Side-chain replacements in an antibody Fv designed against a DUF7736 domain

The target was the DUF7736 domain-containing protein of Lactococcus lactis: MTKIANNKLITKRDLAILTAYTGYMFGEFLDFHEYSEELLGHRIFTNEYKNIELTKKLHKCSKQDFLELHEKLIQEAEK

The starting Fv, numbered sequentially along each of its heavy and light chains, was: VH: QVQLQQSGAELSKPGASVKMSCKASGYTGTSYSAHWIKQRPGQGLEWIGYIYPRDDFTEYNQNFKDKATLTADKSSSTAYMELSSLTSEDSAVYYCARPISKNHYWGQGTTLTVSS VL: DIQLTQSPSSLAVSAGDNVTMSCKSSQSLEDEVLGDSTLAWYQQKPGQSPKLLIYWYPPGHSGVPDRFTGSGSGTDFTLTISRVQVEDLAIYYCHQDSPPGTFGGGTKLEIK

Co-folded model of the target and the binder:
């Protein structure tokens, strides 16, 4: 259960946020892909992730979600 | 349930500008994009662009970059579109739409008539 | 830009008939990695906003009658309406939403 308890702290969506903001893969590609389409509100073909302009857009648009995730993790660590 | 309420019909003259609105209600998410679509009478649907309200990020169909300006007010969950330098070709119904997960919600449309 | 071509432009049928309509894309809409195709079908009844019927080529969106079925992949897509009812009078549009999002020209369905 310790891994499951740690998974409660970090969700699949949280890993997708980290991936979109940093450009490094955290967690599964499909979760990142689903988050990215939800975030931008349109279809993204997988081969578009090679396009630097898309990665810049994901970085910019995910920033608030990343900051909220950071606040969540700080508050959890202080318990 | 998410509902999109658009502003009322507009009657404008050539060369003027008009600003229309799209207010979302029933939405509990943190952020969303708002898409705008044009439909001229008896014709199909044409995508104008979208706005991501939290960062005022916009992306436009190239055909509308000098015609439309998208803005948003995050606190009221309202997106705006301003159309400039109006001509008779701008007479149309303008829809706003919001993708939420894999569902797309549409407003009722705002009819713009540009009298010559 | 991805062009969508719908056919026929219009058709008229009797209530209870089965109908099909086609949407062809100028480029494949299939994701080479995921294998899915991202074509939507919209219904626009007279005087109303478009309403989403089918988001992917698999089964229809929640709250849509089972008689609406999407099929196809790649460049060729079909909307099938089984046992057409009077309330199905509308124009049907296919749509892809990779920017710039594009719509087909529509298929008008009339009920005799």
């Amino acid at each position: 259960m310790t891994k499951i308890a740690n998974n409660k702290l970090i969700t699949k969506r949280d890993l997708a946020i980290l991936t979109a903001y940093t450009g490094y893969m955290f967690g599964e590609f499909l979760d990142f892909h689903e988050y990215s389409e939800e975030l931008l509100g349109h279809r993204i073909f997988t081969n578009e992730y090679k396009n630097i302009e898309l990665t810049k857009k994901l970085h910019k648009c995910s920033k608030q979600d990343f900051l909220e995730l950071h606040e969540k993790l700080i508050q959890e660590a202080e318990k | 349930q998410v509902q999109l309420q658009q502003s009322g019909a507009e009657l404008s003259k050539p060369g003027a500008s008009v600003k229309m609105s799209c207010k979302a209600s029933g939405y509990t998410g943190t952020s969303y994009s708002a898409h705008w679509i044009k439909q001229r009478p008896g014709q199909g649907l044409e995508w104008i662009g979208y706005i991501y309200p939290r960062d005022d990020f916009t992306e436009y169909n190239q055909n509308f970059k000098d015609k439309a300006t998208l803005t948003a007010d995050k606190s009221s969950s309202t997106a705006y579109m301003e159309l400039s330098s109006l001509t008779s070709e701008d007479s149309a119904v303008y829809y706003c739409a919001r993708p939420i997960s894999k569902n797309h919600y549409w407003g009722q449309g705002t009819t713009l008539t540009v009298s010559s | 830009d991805i062009q969508l071509t719908q056919s026929p432009s219009s058709l008229a049928v009797s209530a209870g008939d089965n109908v099909t309509m086609s949407c062809k894309s100028s480029q494949s809409l299939e994701d080479e990695v995921l294998g899915d195709s991202t074509l939507a079908w919209y219904q626009q009844k007279p005087g109303q906003s478009p309403k989403l019927l089918i988001y992917w080529y698999p089964p229809g969106h929640s709250g849509v009658p089972d008689r609406f079925t999407g099929s196809g992949s790649g460049t060729d897509f079909t909307l099938t309406i089984s046992r057409v009812q009077v309330e199905d009078l509308a124009i049907y549009y296919c749509h892809q939403d990779s920017p710039p999002g594009t719509f087909g020209g529509g298929t008008k369905l009339e009920i005799k």

All structures and binding effects described here were computed, and none was measured.

The first round made the light-chain replacement S98A, at a CDR-L3 serine that lay against target Arg43 and Phe45. Computed binding was essentially unchanged, and the starting design remained the running best. Alanine touched the same residues, suggesting that the hydroxyl contributed little.

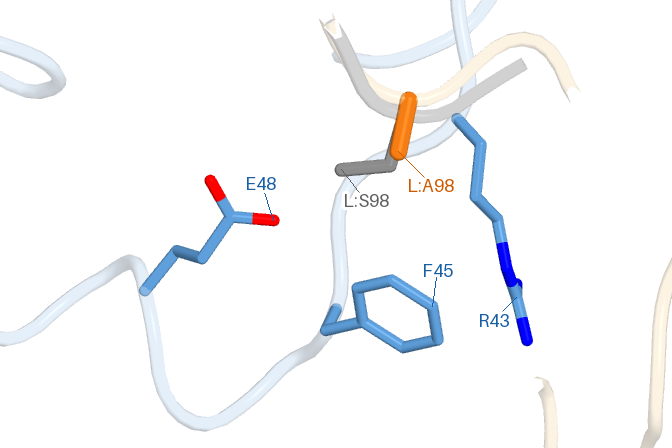
Light S98A beside target Arg43, Phe45 and Glu48, with the old side chain in gray, the new one in orange and target residues in blue. Here and below, any dashes link polar atoms that lie close in one sampled model; the text goes by what most predictions agree on, which may be fewer bonds.

In the second round, heavy R54G removed a CDR-H2 arginine that rested on target Gln64 and formed a salt bridge with Asp65. The modelled interaction got stronger, and this variant became the running best. Glycine made no lasting contact with the target, so the contacts do not explain the gain, although its backbone freedom may have helped the loop settle.

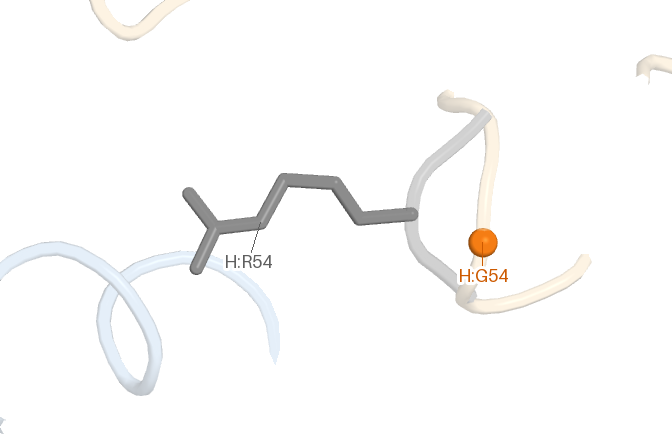
Heavy R54G, with the old binder laid onto the new pose and no target residue close enough to be drawn.

The third round combined heavy T30D with light L29E and D31N. Heavy Thr30 had no steady contact, and light Leu29 only grazed target Arg43 and Phe45. Light Asp31 lay against Thr46 in a target helix, hydrogen bonding to its side chain and backbone. The combination was strongly disfavored by the calculation and was dropped. The variant could not be placed reliably on the target. Losing the carboxylate at Thr46 was a plausible cause, but so were the added acids.

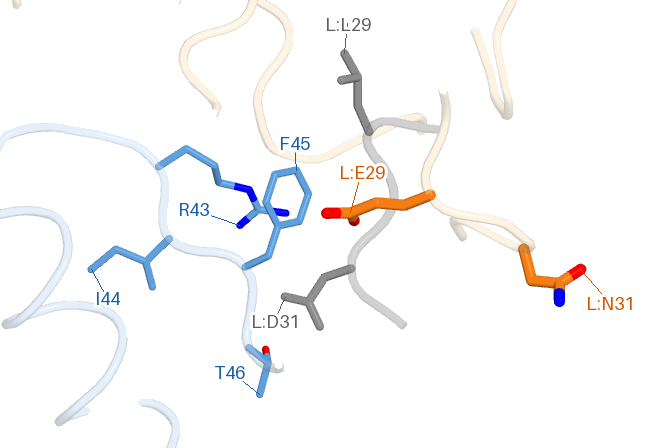
Light D31N and L29E near target Arg43, Ile44, Phe45 and Thr46, with the variant laid onto the earlier design's pose.

The fourth round paired heavy Y50R, at a CDR-H2 tyrosine lying against target His42, with light D31S, at the aspartate bonded to Thr46. These were predicted to weaken binding greatly and were not kept. Again no dependable binding arrangement emerged. Arginine may be a poor substitute for an aromatic ring beside the histidine, and serine lacks the reach and charge of aspartate, but their effects could not be separated.

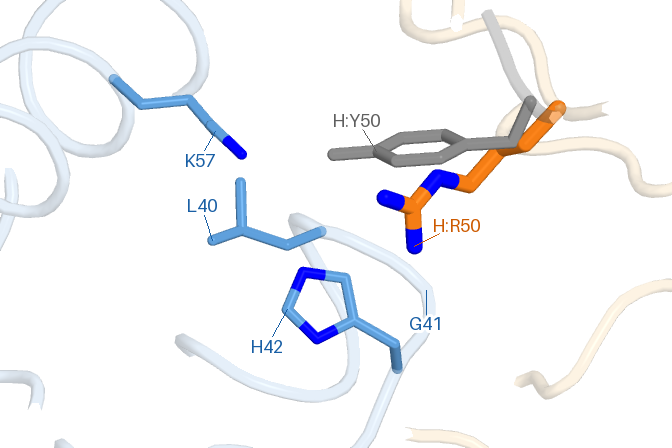
Heavy Y50R with target Leu40, Gly41, His42 and Lys57.

Heavy P99R, in the fifth round, altered a CDR-H3 proline that sat against Gly41 in the target's loop. The calculation was about indifferent, and the running best stood. Arginine retained the Gly41 contact, formed a salt bridge with target Glu37 and hydrogen bonded to the backbone of His42, while light Leu34 lost touch with target His33. That loss, or the cost of ordering a long side chain, may have offset the new bonds.

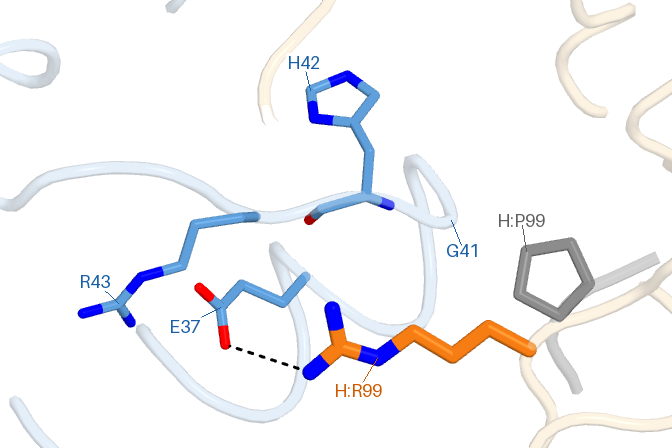
Heavy P99R with target Glu37, Gly41, His42 and Arg43.

The sixth round introduced heavy T30K, at the CDR-H1 threonine that had no steady partner. Predicted binding hardly moved, and the lysine was not retained. It reached target Asp65 and formed a salt bridge with Glu68. Heavy Tyr32 gained contacts with target Arg13 and Leu39, while light Leu34 again left His33. A peripheral ion pair probably offers little over exposure to water.

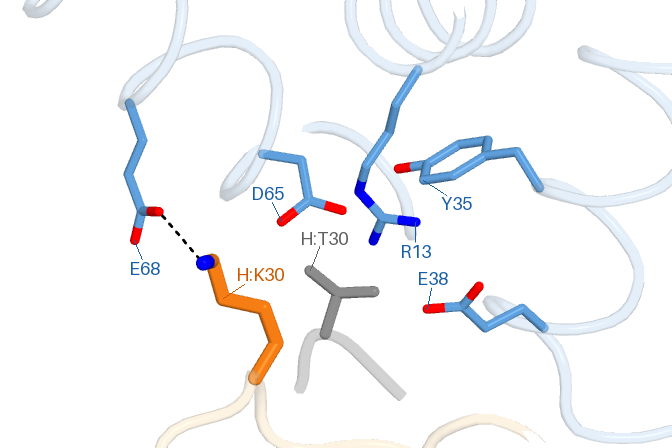
Heavy T30K with target Arg13, Tyr35, Glu38, Asp65 and Glu68.

The seventh round brought together heavy S31V, heavy D55N and light D36I. Heavy Ser31 held no regular contact, heavy Asp55 brushed target Lys60, and light Asp36 formed a salt bridge with target Arg43. Computed binding fell steeply, and the set was discarded. The valine only skimmed target Leu40 and Gly41, and neither the asparagine nor the isoleucine engaged the target. Light Asp97 took up a salt bridge with Arg43 but lost contact with His42. Removing the arginine's original partner was the likeliest cause, though it was not tested alone.

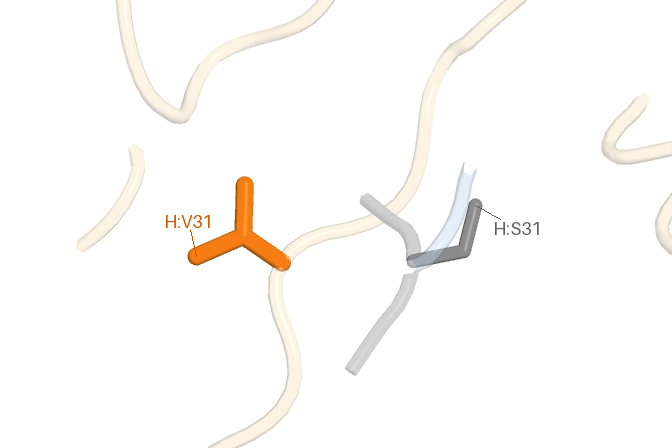
Heavy S31V, with the old binder laid onto the new pose and no target residue near enough to appear.

In the eighth round, heavy P99R returned alongside heavy H104Y and light P99V. The heavy proline touched target Gly41, heavy His104 had no steady contact, and the light proline lay against target His42. Together they were predicted to strengthen binding, and all three entered the running best. Heavy Arg99 met Gly41 and His42 and hydrogen bonded to the backbone of Glu37, heavy Tyr104 lightly touched Gly41 and His42, and light Val99 preserved the His42 contact. Heavy Ser101 gained a backbone hydrogen bond with target Glu38, while light Leu34 left target Leu30. Since P99R alone had been neutral, the gain probably needed at least one companion, perhaps through a closer fit around the target loop.

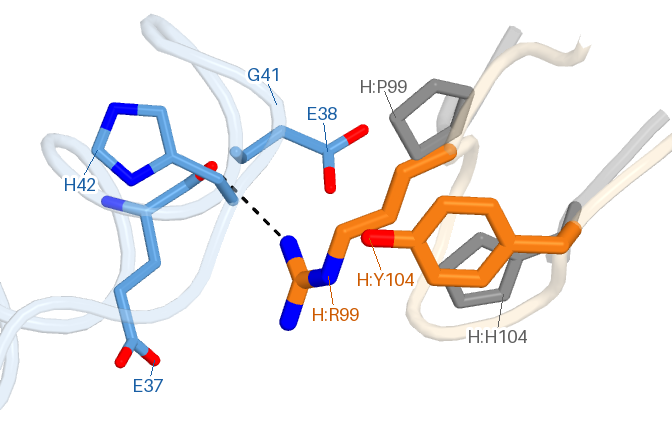
Heavy P99R and H104Y with target Glu37, Glu38, Gly41 and His42.

The ninth round made light D31S and D97T. Light Asp31 still gripped target Thr46, while light Asp97 lay against Arg43 and shared a backbone-to-backbone hydrogen bond with it. The modelled interaction got much weaker, and neither replacement was kept. Threonine preserved the Arg43 contacts, but serine scarcely reached Thr46. The binder shifted, and CDR-H1 lost hydrogen bonds to target Arg13, Glu38 and Leu40. As in the third and fourth rounds, a large drop accompanied the loss of Asp31, suggesting that it anchored the light chain, although it was never replaced alone.

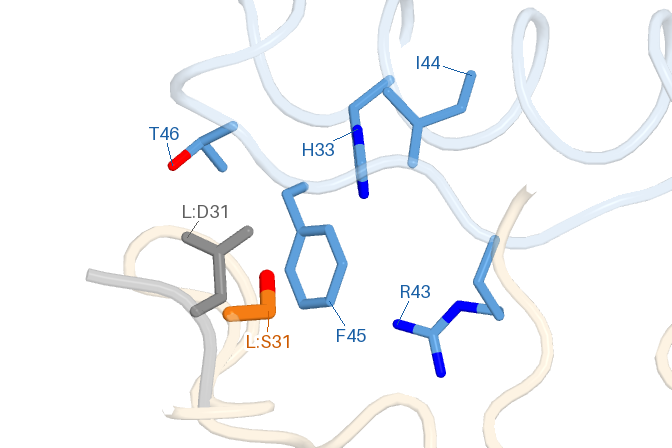
Light D31S with target His33, Arg43, Ile44, Phe45 and Thr46.

Light T38Y, in the tenth round, enlarged a CDR-L1 threonine that touched and hydrogen bonded to target Arg43. This was predicted to diminish binding, so threonine stayed. Tyrosine lay against Arg43 and Phe45 without that hydrogen bond, and heavy Ser33 lost its bond to the backbone of target Leu40. The ring may have been too bulky to let the target loop sit as before.

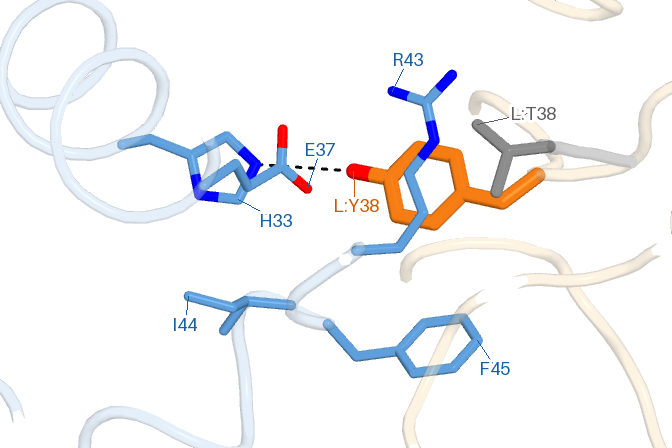
Light T38Y with target His33, Glu37, Arg43, Ile44 and Phe45.

The eleventh round made heavy F57L and E59D in CDR-H2. The phenylalanine rested on Lys57 and Cys61 of a target helix, and the glutamate by then made only glancing contact with Lys57. The pair was favored by the calculation and joined the running best. Leucine lay along target Lys57 and Lys60, and aspartate formed a salt bridge with Lys57. Heavy Tyr52 gained contact with target Leu40 and His42, including a hydrogen bond to the latter, although CDR-H1 gave up its bonds to Arg13, Glu38 and Leu40. The smaller side chains may jointly have let CDR-H2 seat more closely.

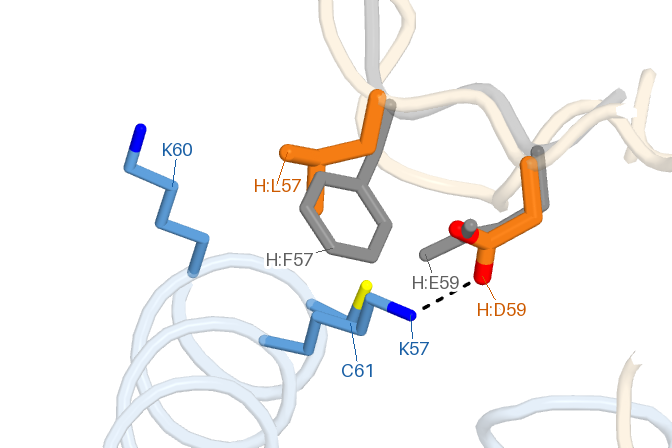
Heavy F57L and E59D with target Lys57, Lys60 and Cys61.

The twelfth round combined heavy Y52H, G54Q and K102D. Heavy Tyr52 was nestled among target Leu40, His42, Lys57 and Cys61, hydrogen bonding to His42 and Lys57. Heavy Gly54 just brushed Cys61, and heavy Lys102 grazed Glu38. Computed binding went down, and the running best was unchanged. Histidine touched Cys61 and bonded to the backbone of target Leu39 but lost the tyrosine's other partners. The glutamine skimmed Gln64, and the aspartate found no partner. Heavy Tyr50 also left Leu40, and heavy Leu57 left Lys60. The smaller ring probably filled the site less well, though the other replacements may have contributed.

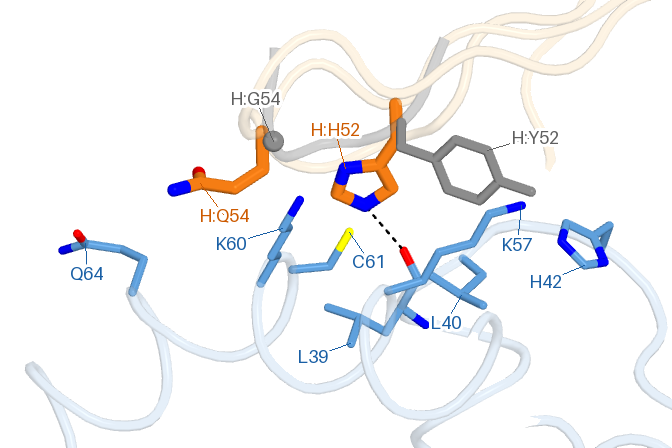
Heavy Y52H and G54Q with target Leu39, Leu40, His42, Lys57, Lys60, Cys61 and Gln64.

Heavy S31Q, in the thirteenth round, lengthened a CDR-H1 serine with no steady target contact. It had no appreciable effect on predicted binding and was not adopted. Glutamine likewise stayed clear of the target, probably facing solvent.

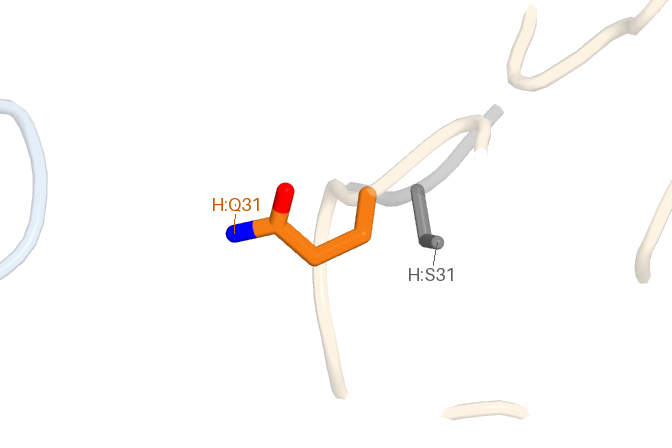
Heavy S31Q, with no target residue close enough to be drawn.

The fourteenth round repeated light S98A, with the serine now resting only on target Phe45. The modelled interaction stayed about level, and serine remained. Alanine kept the Phe45 contact, again suggesting that either small side chain sufficed.

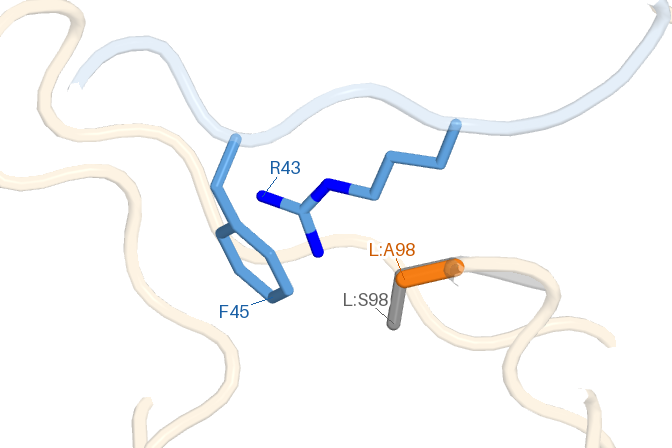
Light S98A with target Arg43 and Phe45.

The fifteenth round paired light L34V, at a leucine lying against target Thr46, with light T38Y, at the threonine bonded to Arg43. The calculation disfavored the pair, which was set aside. Valine only grazed target Leu30, His33 and Thr46. Tyrosine spread over Arg43, Ile44 and Phe45 and hydrogen bonded to His33, Arg43 and the Ile44 backbone. Across the interface, heavy Tyr50 and Arg99 gained bonds to target Gly41, but heavy His35 lost its bond there and heavy Tyr52 lost its bond to His42. Because tyrosine had now been disfavored both with and without an Arg43 hydrogen bond, its bulk seemed the better explanation, with the shorter valine a possible further cost.

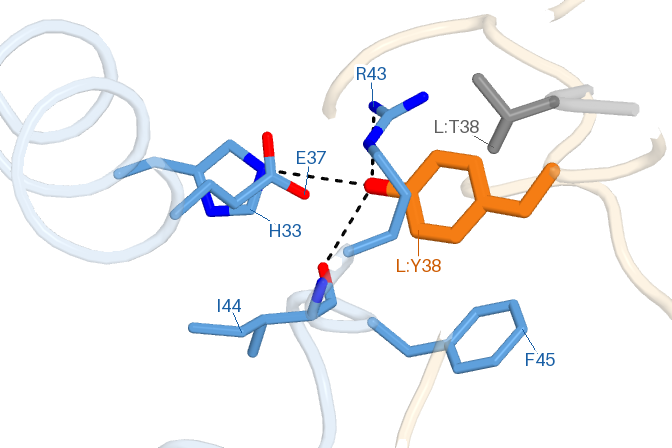
Light T38Y with target His33, Glu37, Arg43, Ile44 and Phe45.

The sixteenth round made heavy Y52E, at the tyrosine among target Leu40, His42, Lys57 and Cys61, and light V33G, at a valine touching Thr46. Computed binding dropped sharply, and both were rejected. Glutamate made only faint contact with target Leu39, and glycine with Thr46. Heavy Asp59 lost its salt bridge to Lys57, and heavy Leu57 left Lys60. Stripping nonpolar surface from both ends of the interface probably loosened the fit, though the share of each replacement was unknown.

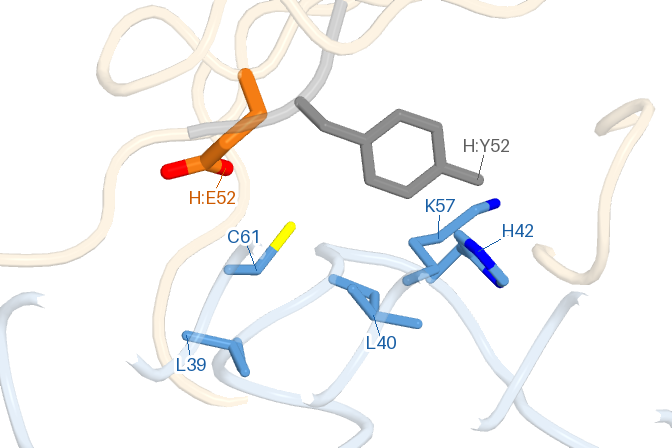
Heavy Y52E with target Leu39, Leu40, His42, Lys57 and Cys61.

The best design overall came from the eleventh round and carried heavy R54G, F57L, E59D, P99R and H104Y with light P99V. It was predicted to bind far more strongly than the start, through a confidently modelled interface. Its sequence was: VH: QVQLQQSGAELSKPGASVKMSCKASGYTGTSYSAHWIKQRPGQGLEWIGYIYPGDDLTDYNQNFKDKATLTADKSSSTAYMELSSLTSEDSAVYYCARRISKNYYWGQGTTLTVSS VL: DIQLTQSPSSLAVSAGDNVTMSCKSSQSLEDEVLGDSTLAWYQQKPGQSPKLLIYWYPPGHSGVPDRFTGSGSGTDFTLTISRVQVEDLAIYYCHQDSVPGTFGGGTKLEIK

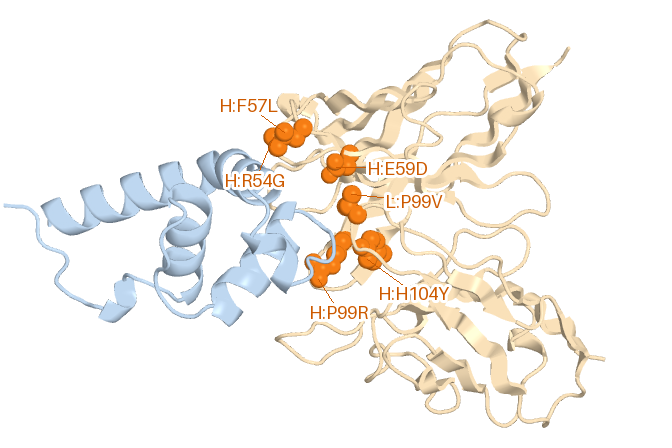
The whole final complex, with the target in pale blue, the binder in pale orange and side chains differing from the start as orange spheres.

The predictions favored a binder that enclosed the target loop from Gly41 to Phe45 and held the neighboring helices. On the heavy chain, this meant aromatic side chains at Tyr50 and Tyr52 against target Leu40 and His42, with His35 bonded to the Gly41 backbone. Leucine at heavy 57 and aspartate at heavy 59 together suited target Lys57 and Lys60, and glycine was preferred to arginine at heavy 54. Heavy Arg99, which paired with target Glu37, was favored only in company with heavy Tyr104 and light Val99.

On the light chain, the favored designs kept the carboxylate of Asp31 and the aliphatic Val33 and Leu34 at target Thr46. They met target Arg43 with the acidic Asp36, the small polar Thr38 and the backbone of Asp97, and placed a small residue at light 98 against Phe45. Extra polar reach at heavy 30 or 31 brought no predicted benefit. The calculations argued against tyrosine at light 38 and, with the caution that these were only tested in combinations, against giving up the CDR-H2 tyrosines or light Asp31 and Asp36.